Substitutions in a minibinder against a Marinimicrobia flavin reductase like protein

A tryptophan, set in a loop between a threonine and a histidine, is the most distinctive residue of this site on the flavin reductase like domain-containing protein from Marinimicrobia bacterium. The binder is a helical protein of 90 residues. Nothing here was tested at the bench, and all structures and effects on binding are model predictions.

Target sequence: MNLAHKKTILRKIPNGLFITTAKAGKEATGAVISFVTQISIDPSYMAISIRKNSSFYTVAEKSEYLAIHLPSKEQQSMVASFFKIKDKSKNSINGYNFKWSEIGNPLLDDIPMILEVKIIEIIDKGDHPIFICEVINTILRQDLNMLTMANTTWHYGG

Starting binder: MSLKEEFEKAAEKILKLVRKEGYKEVEKMVEQLAELMKSDDEILIEVTIEQNMEEAKEFREENPEAADLFFEFLQVAKQAADEKFKKKRQ

The two are predicted to dock like this:
């Protein structure tokens, strides 16, 4: 197999740049996740693949719920800040305010579109195990185009 | 030579090579980071440099000489950004 061709082709697959949050004990945490897609319409299921050696994976594998945030095309700076959690307060992550949802997810105030999901199965294959999730709630604050990897010079995967 | 001049020279070195050899993705990364460096967005600059450094490591398998020039450019970009934002905090 031509490894250069493999990298090139895999990187042509469009990926969003999602901020996914979770409750970690009494604290909020989050990470940038790009391997996110809908895999069923009815029921509405998502596949979310999370890197096994990440601190977020450690939280997510023990979680019942996650919140998948869809930042707008204008929010690359906010997404950049979530590559590393540097600072937390009672109601903020990296200086971005959040509120706890009814089911206990941290919901970032500044993100226009959010899906709350329930983890129904984890498929532990490869270096990014697949979290099969059901969409259980939606927050639509503003109908905007989301930020994608193609909108940036960033790369992941391939 | 000033850090600004070092940054410009490093950009010219890597751009000359990648344009000649047709590495369009690296060319775009260099050009877009150079433009981004003109902004005041410290976090976006820092993360973009870090992301481009990971790409330089992978690119080294394809072309070690170009990857080393790209990594040199990114190191100078980091130094230039650190100097710029240290001044703004004063």
């Amino acid at each position: 197999m031509n490894l250069a061709h493999k990298k090139t082709i895999l990187r042509k697959i469009p990926n969003g740049l999602f901020i996914t949050t979770a409750k970690a004990g009494k604290e909020a945490t989050g990470a940038v996740i790009s391997f996110v897609t809908q895999i069923s319409i009815d029921p509405s299921y998502m596949a979310i693949s999370i890197r096994k050696n990440s601190s977020f994976y450690t939280v997510a594998e023990k979680s019942e719920y996650l919140a998948i945030h869809l930042p707008s095309k204008e929010q690359q700076s906010m997404v950049a800040s979530f590559f590393k959690i540097k600072d937390k307060s009672k109601n903020s992550i990296n200086g971005y305010n959040f509120k706890w949802s009814e089911i206990g997810n941290p919901l970032l105030d500044d993100i226009p579109m959010i899906l709350e999901v329930k983890i129904i199965e984890i498929i532990d294959k490869g270096d990014h195990p697949i979290f099969i999730c059901e969409v259980i709630n939606t927050i639509l604050r503003q109908d905007l185009n989301m930020l994608t990897m193609a909108n940036t010079t960033w790369h992941y995967g391939g | 030579m000033s850090l600004k001049e070092e940054f410009e020279k490093a950009a010219e070195k890597i751009l000359k090579l990648v344009r000649k050899e047709g590495y369009k993705e690296v060319e775009k990364m260099v050009e877009q980071l150079a433009e981004l460096m003109k902004s005041d967005d410290e976090i976006l600059i820092e993360v973009t440099i870090e992301q481009n450094m990971e790409e330089a490591k992978e690119f080294r398998e394809e072309n070690p000489e170009a990857a080393d020039l790209f990594f040199e450019f990114l190191q100078v970009a980091k130094q230039a950004a650190d100097e710029k934002f240290k001044k703004k905090r004063q």

The site comprises the target's T152–H155 loop, its helical Q76–F83 stretch with nearby K86, and the basic pair K7 and R11. The binder meets it with helices 2 and 3 and the loop between them. Below, target residues are labelled as such, and all others are the binder's. Each trial is made on, and compared with, the running best, initially the starting binder.

In trial 1, I14L+N52I is predicted to bind more weakly. I14 in helix 1 has no steady target contact, and N52 in helix 3 only grazes target T153. The variant cannot be placed reliably on the target, and these sparse contacts do not explain why.

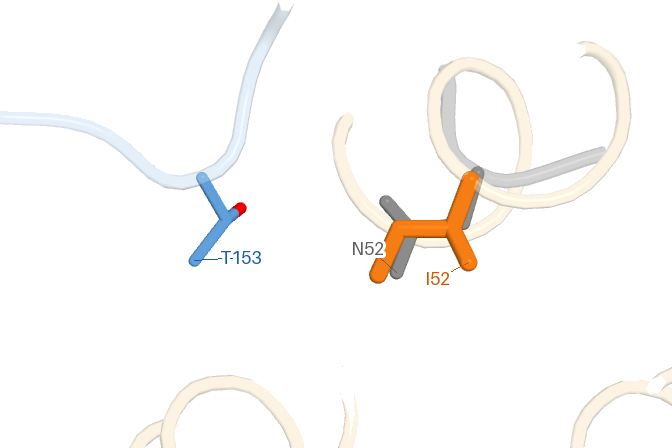
N52I beside target T153, with the old side chain gray, the new one orange and target residues blue. Throughout, dashed lines are the polar contacts of just the one model drawn; the discussion ignores those that don't recur across predictions.

Trial 2, Q32N+E58Y, is expected to be a stronger binder and becomes the running best. In helix 2, Q32 rests against target T153; the shorter N32 keeps that contact and adds a hydrogen bond, suggesting a better-placed amide. In helix 3, Y58 gives up the glutamate's salt bridges to target K7 and R11 and lies against that lysine, while E55 gains contact with target H155. Either substitution could account for the gain.

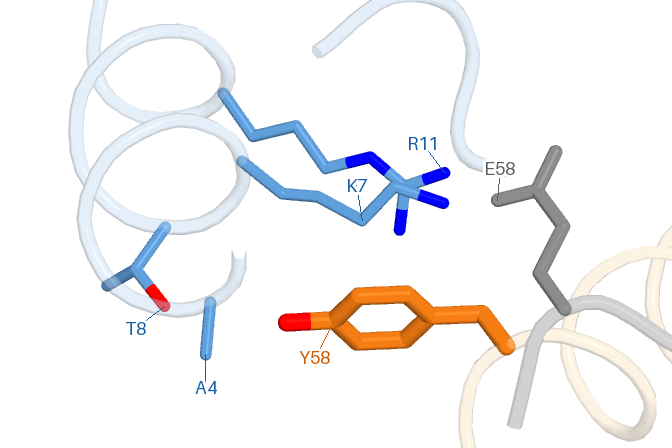
E58Y with target A4, K7, T8 and R11.

With I43Y+E46Q in trial 3, predicted binding is greatly reduced. Near the start of helix 3, I43 sits on target A80 and S81, whereas the tyrosine leaves the alanine and touches target S81 and K86. Neutral Q46 loses the glutamate's salt bridge to target K86. Both the larger ring and the missing charge may contribute.

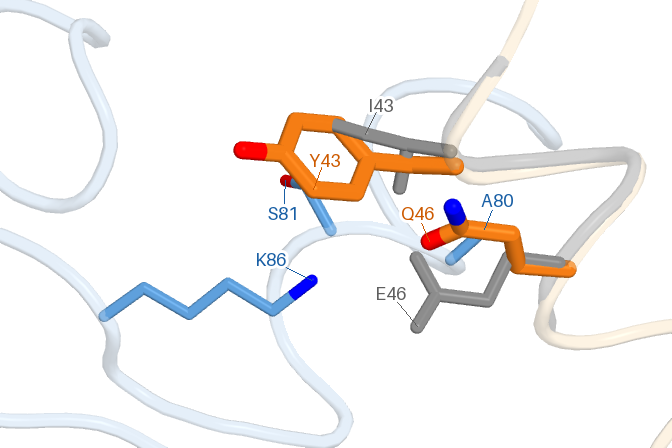
I43Y+E46Q with target A80, S81 and K86.

Trial 4, N32T+T48I, is a far poorer predicted binder, with no dependable bound arrangement. In the running best, N32 hydrogen-bonds to target T153, and T48 in helix 3 to target W154. Threonine may be too short to replace the asparagine, and isoleucine has no hydroxyl to offer the tryptophan.

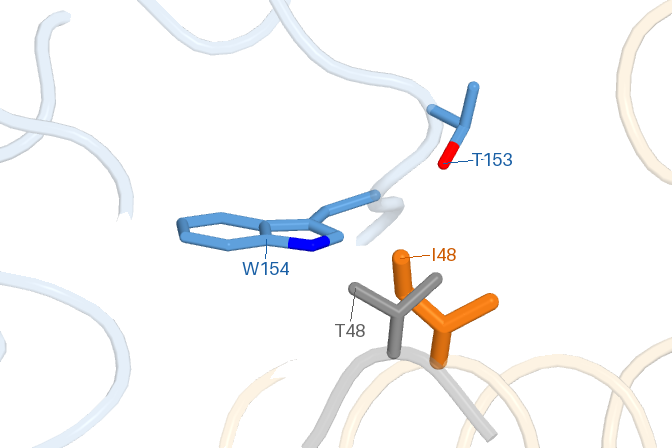
T48I with target T153 and W154.

D41I+E46W, in trial 5, is predicted to be severely damaging, and its position on the target is uncertain. Loop residue D41 normally hydrogen-bonds to target S77, and E46 pairs with target K86. Neither hydrophobic replacement can take over the carboxylate's role, which plausibly explains the loss.

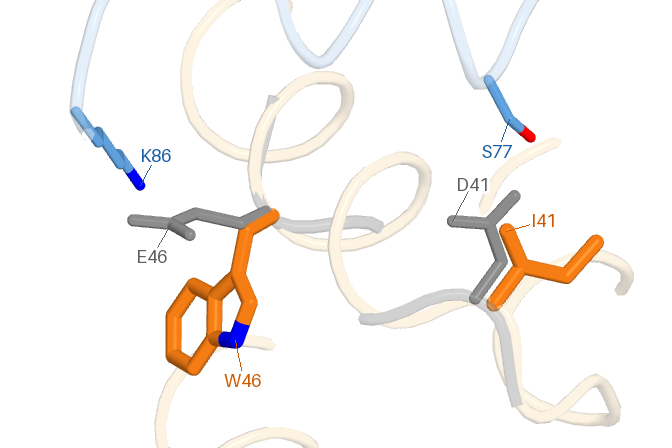
D41I+E46W with target S77 and K86.

Trial 6, K28Q+I43V, leaves predicted binding essentially unchanged and is not kept. At position 28 in helix 2, lysine and glutamine alike only brush target T153. Valine covers target A80 and S81 as isoleucine does, so the extra carbon appears dispensable.

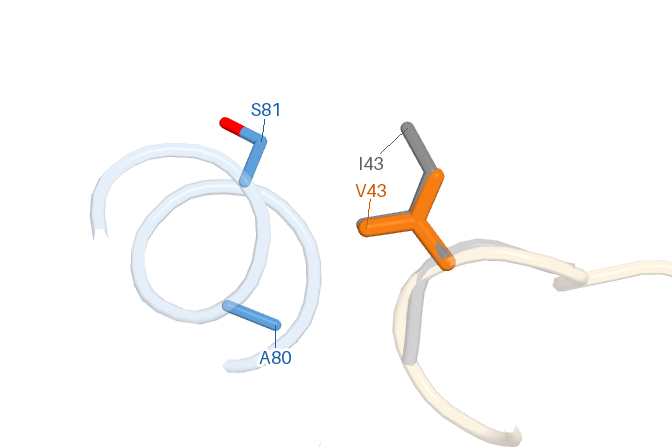
I43V with target A80 and S81.

In trial 7, I43V+Q51N is predicted to bind more tightly and is carried forward. V43 again preserves the contacts with target A80 and S81. Q51 in helix 3 lies against target F83 and W154; N51 lets go of the phenylalanine, keeps the tryptophan and hydrogen-bonds to the backbone of target H155. T48 now also nestles against target W154, and N52 bonds to the backbone of target T153. The shorter amide may let the helix settle against the loop, although Q51N is never tried alone.

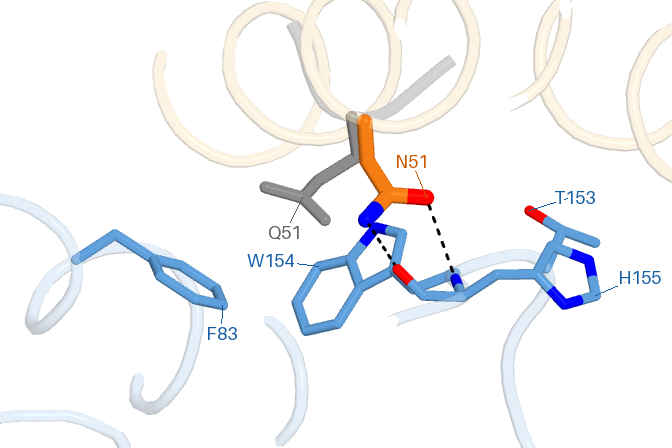
Q51N with target F83, T153, W154 and H155.

Trial 8, M29R+T48Y+E55Y, is expected to be a much weaker binder and yields no trustworthy complex. M29 in helix 2 makes only glancing contact with target T153 and H155, so the effect of arginine is hard to judge. Tyrosine may be too large for the place T48 holds against target W154, and Y55 cannot keep the salt bridge from E55 to target R11.

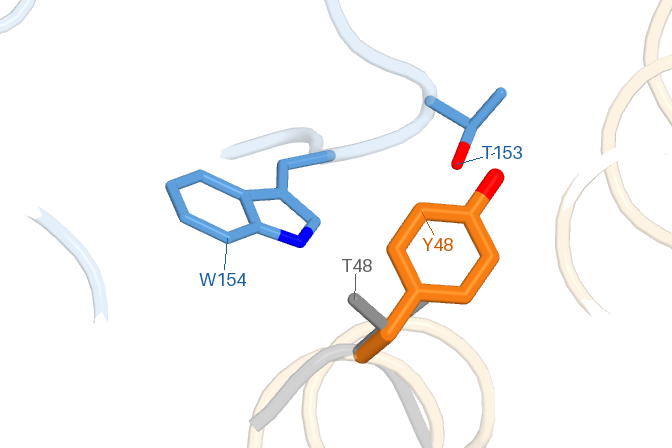
T48Y, overlaid on the running best's pose, with target T153 and W154.

For E55K+Y58E in trial 9, predicted binding is reduced. K55 loses the salt bridge to target R11, probably repelling it instead, and retains little contact with target H155. E58 still touches target K7 and regains the salt bridges to target K7 and R11, but the net result suggests that this cannot offset the charge reversal one turn away.

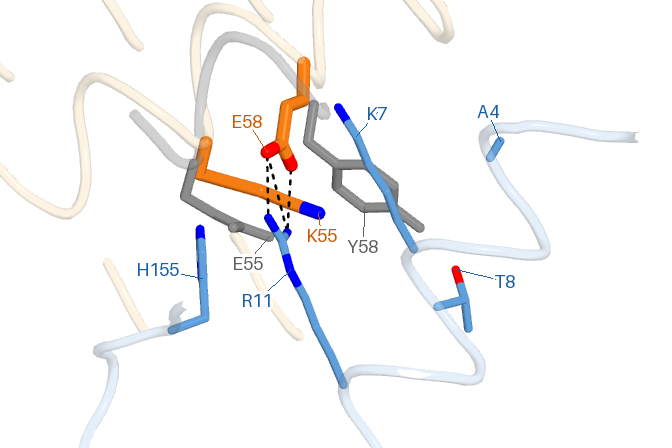
E55K+Y58E with target A4, K7, T8, R11 and H155.

Trial 10, L44I+Y58H, is predicted to bind far more weakly. L44 in helix 3 touches target Q76 and W154, while isoleucine, which branches closer to the backbone, touches target Q76 and S77 and misses the tryptophan. H58 loses the tyrosine's contact with target K7. M29 gains contact with target H155, but the hydrogen bonds from N32 and N52 to target T153 disappear, suggesting a disturbance along the whole loop.

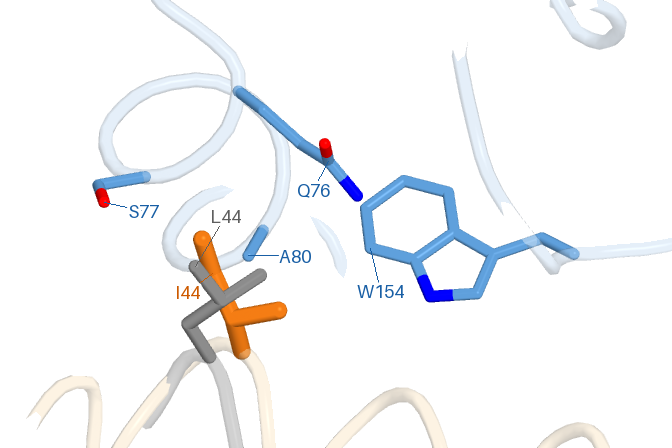
L44I with target Q76, S77, A80 and W154.

E25Y+L44A+E55K, trial 11, is a much poorer predicted binder, and no convincing binding mode emerges. Alanine is probably too small to span target Q76 and W154 as leucine does, and K55 again reverses the charge facing target R11. E25 in helix 2 only skims target H155, so the tyrosine's part is unclear.

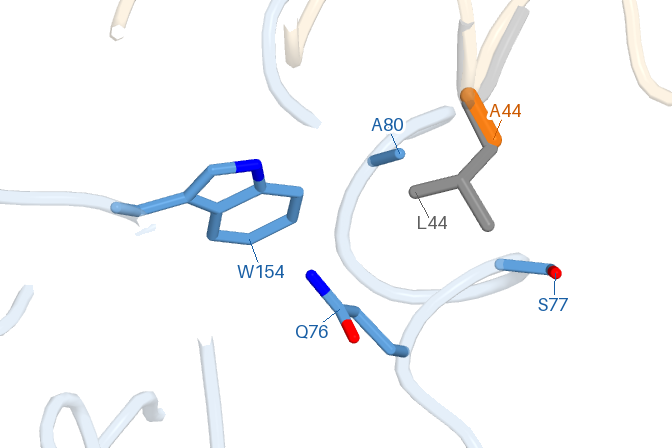
L44A, overlaid on the running best's pose, with target Q76, S77, A80 and W154.

In trial 12, K28R+E35K+F71Y is predicted to be advantageous and becomes the running best. Where K28 hardly reaches target T153, R28 lies against it and hydrogen-bonds to the backbone of target T152, a role suited to the long side chain and its guanidinium group. E25 also gains a hydrogen bond and closer contact with target H155. Positions 35 in helix 2 and 71 in helix 4 have no steady target contact before or after, but indirect contributions cannot be excluded.

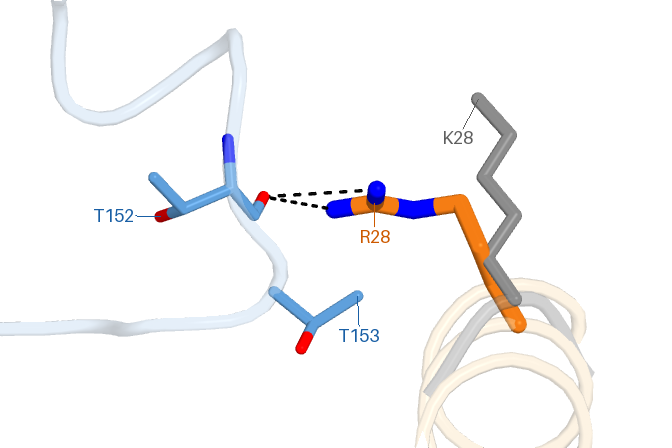
K28R with target T152 and T153.

Trial 13, E6K+S39T+V43P, is predicted to be tolerated without clear gain and is not kept. Position 6 in helix 1 and loop position 39 stay off the interface. P43 retains the valine's contacts with target A80 and S81, and L44 now also touches that alanine. Proline is often accommodated near the start of a helix, which may be why it fits.

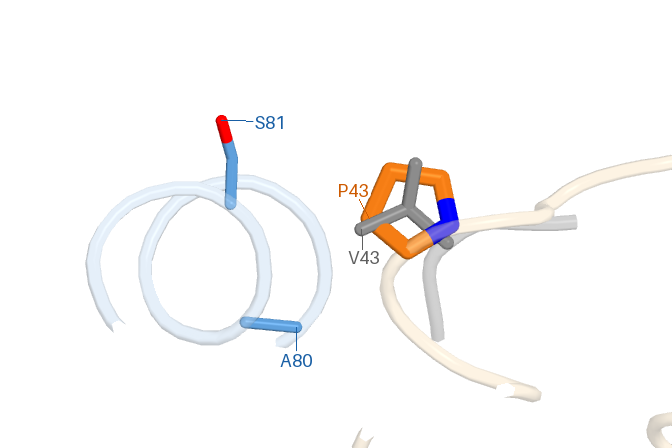
V43P with target A80 and S81.

With E50D+Y58D in trial 14, predicted binding is about the same, and the running best stands. Neither acid at position 50 in helix 3 engages the target steadily. D58 trades the tyrosine's nonpolar contact with target K7 for salt bridges to target K7 and R11, apparently an even exchange.

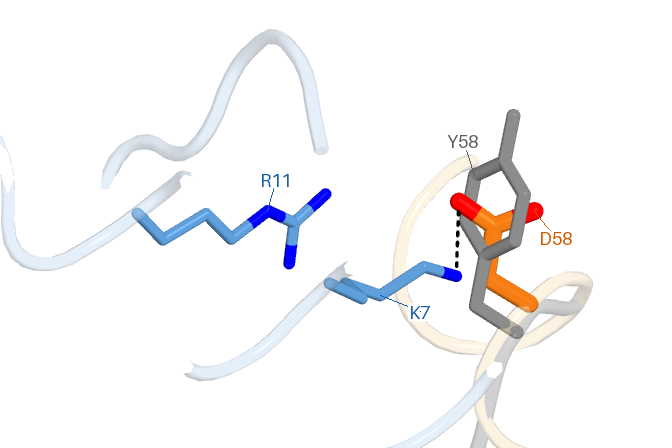
Y58D with target K7 and R11.

Trial 15, V43P+Y58D, is a comparable predicted binder and is also set aside. Proline holds the valine's place on target A80 and S81, L44 picks up target A80, and the aspartate again pairs with target K7 and R11 in place of the ring contact.

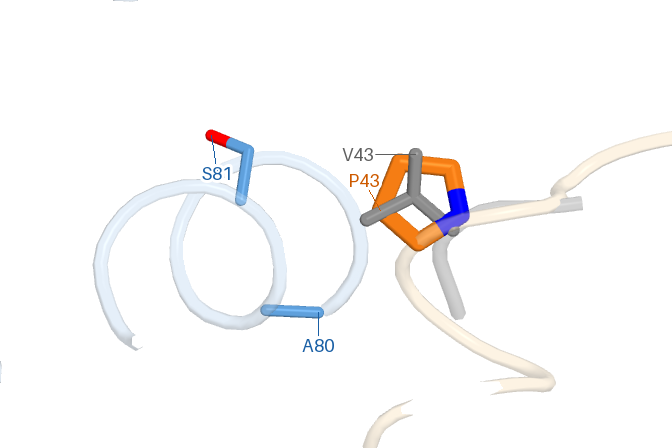
V43P with target A80 and S81.

E6K+D68A, in trial 16, leaves predicted binding unchanged and is not adopted. Neither position 6 nor position 68 in helix 4 contacts the target steadily with either side chain, consistent with the indifference to charge.

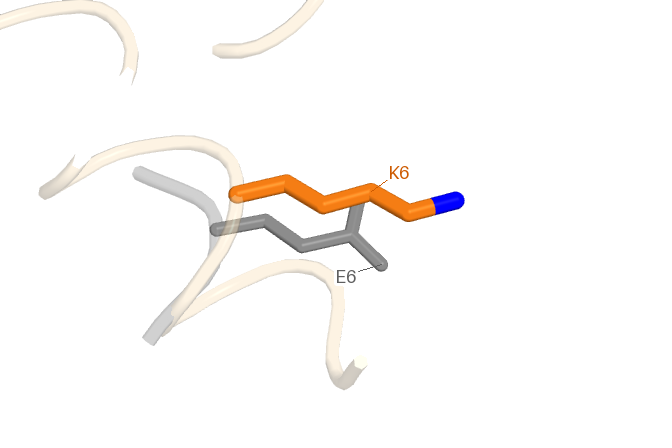
E6K, with no target residue close enough to be drawn.

Trial 17, E31L+V43P, is expected to bind about as tightly as the running best, which is retained. Position 31 in helix 2 makes no lasting target contact as glutamate or leucine. P43 once more matches valine on target A80 and S81, and the added contact between L44 and target A80 brings no evident benefit.

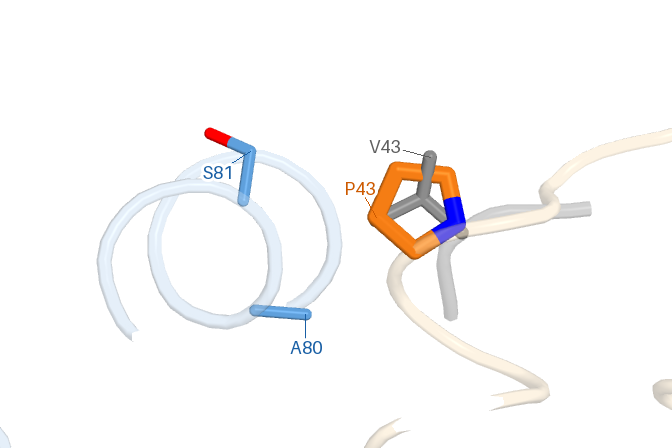
V43P with target A80 and S81.

The overall best is the design from trial 12, carrying K28R+Q32N+E35K+I43V+Q51N+E58Y+F71Y. It is predicted to bind far more tightly than the starting binder, with a confidently modelled interface.

Final binder: MSLKEEFEKAAEKILKLVRKEGYKEVERMVENLAKLMKSDDEVLIEVTIENNMEEAKYFREENPEAADLFYEFLQVAKQAADEKFKKKRQ

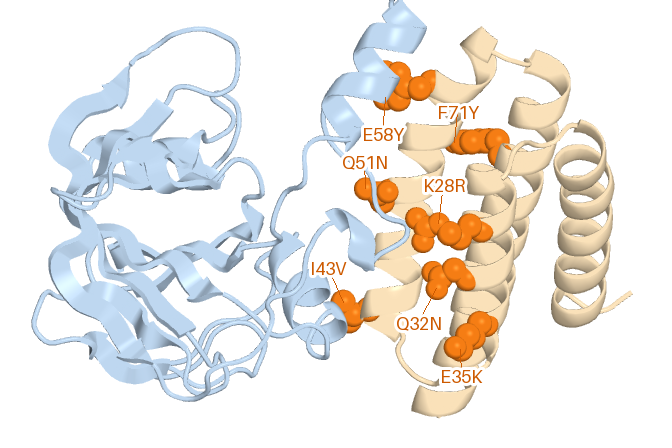
The final complex, with the target pale blue, the binder pale orange and side chains that differ from the start as orange spheres.

The predictions favor a binder that surrounds target W154 and hydrogen-bonds along its loop. L44 and V47 supply aliphatic contact with the tryptophan, and T48 a compact side chain with a hydroxyl. The short amides N32, N51 and N52, together with R28 and E25, bond to the side chains and backbone of target T152–H155, while M29 rests on the histidine. On either side, the predictions favor acidic D41 by target S77 and E55 by target R11. Position 43 accepts isoleucine, valine or proline over target A80 and S81, and position 58 accepts tyrosine or aspartate beside target K7.

Because the substitutions come in groups, the warnings are provisional. The predictions disfavor variants that replace L44 with isoleucine or alanine, put isoleucine or tyrosine at 48, tyrosine at 43, threonine at 32, isoleucine at 52 or histidine at 58, or remove the negative charge at 41, 46 or 55.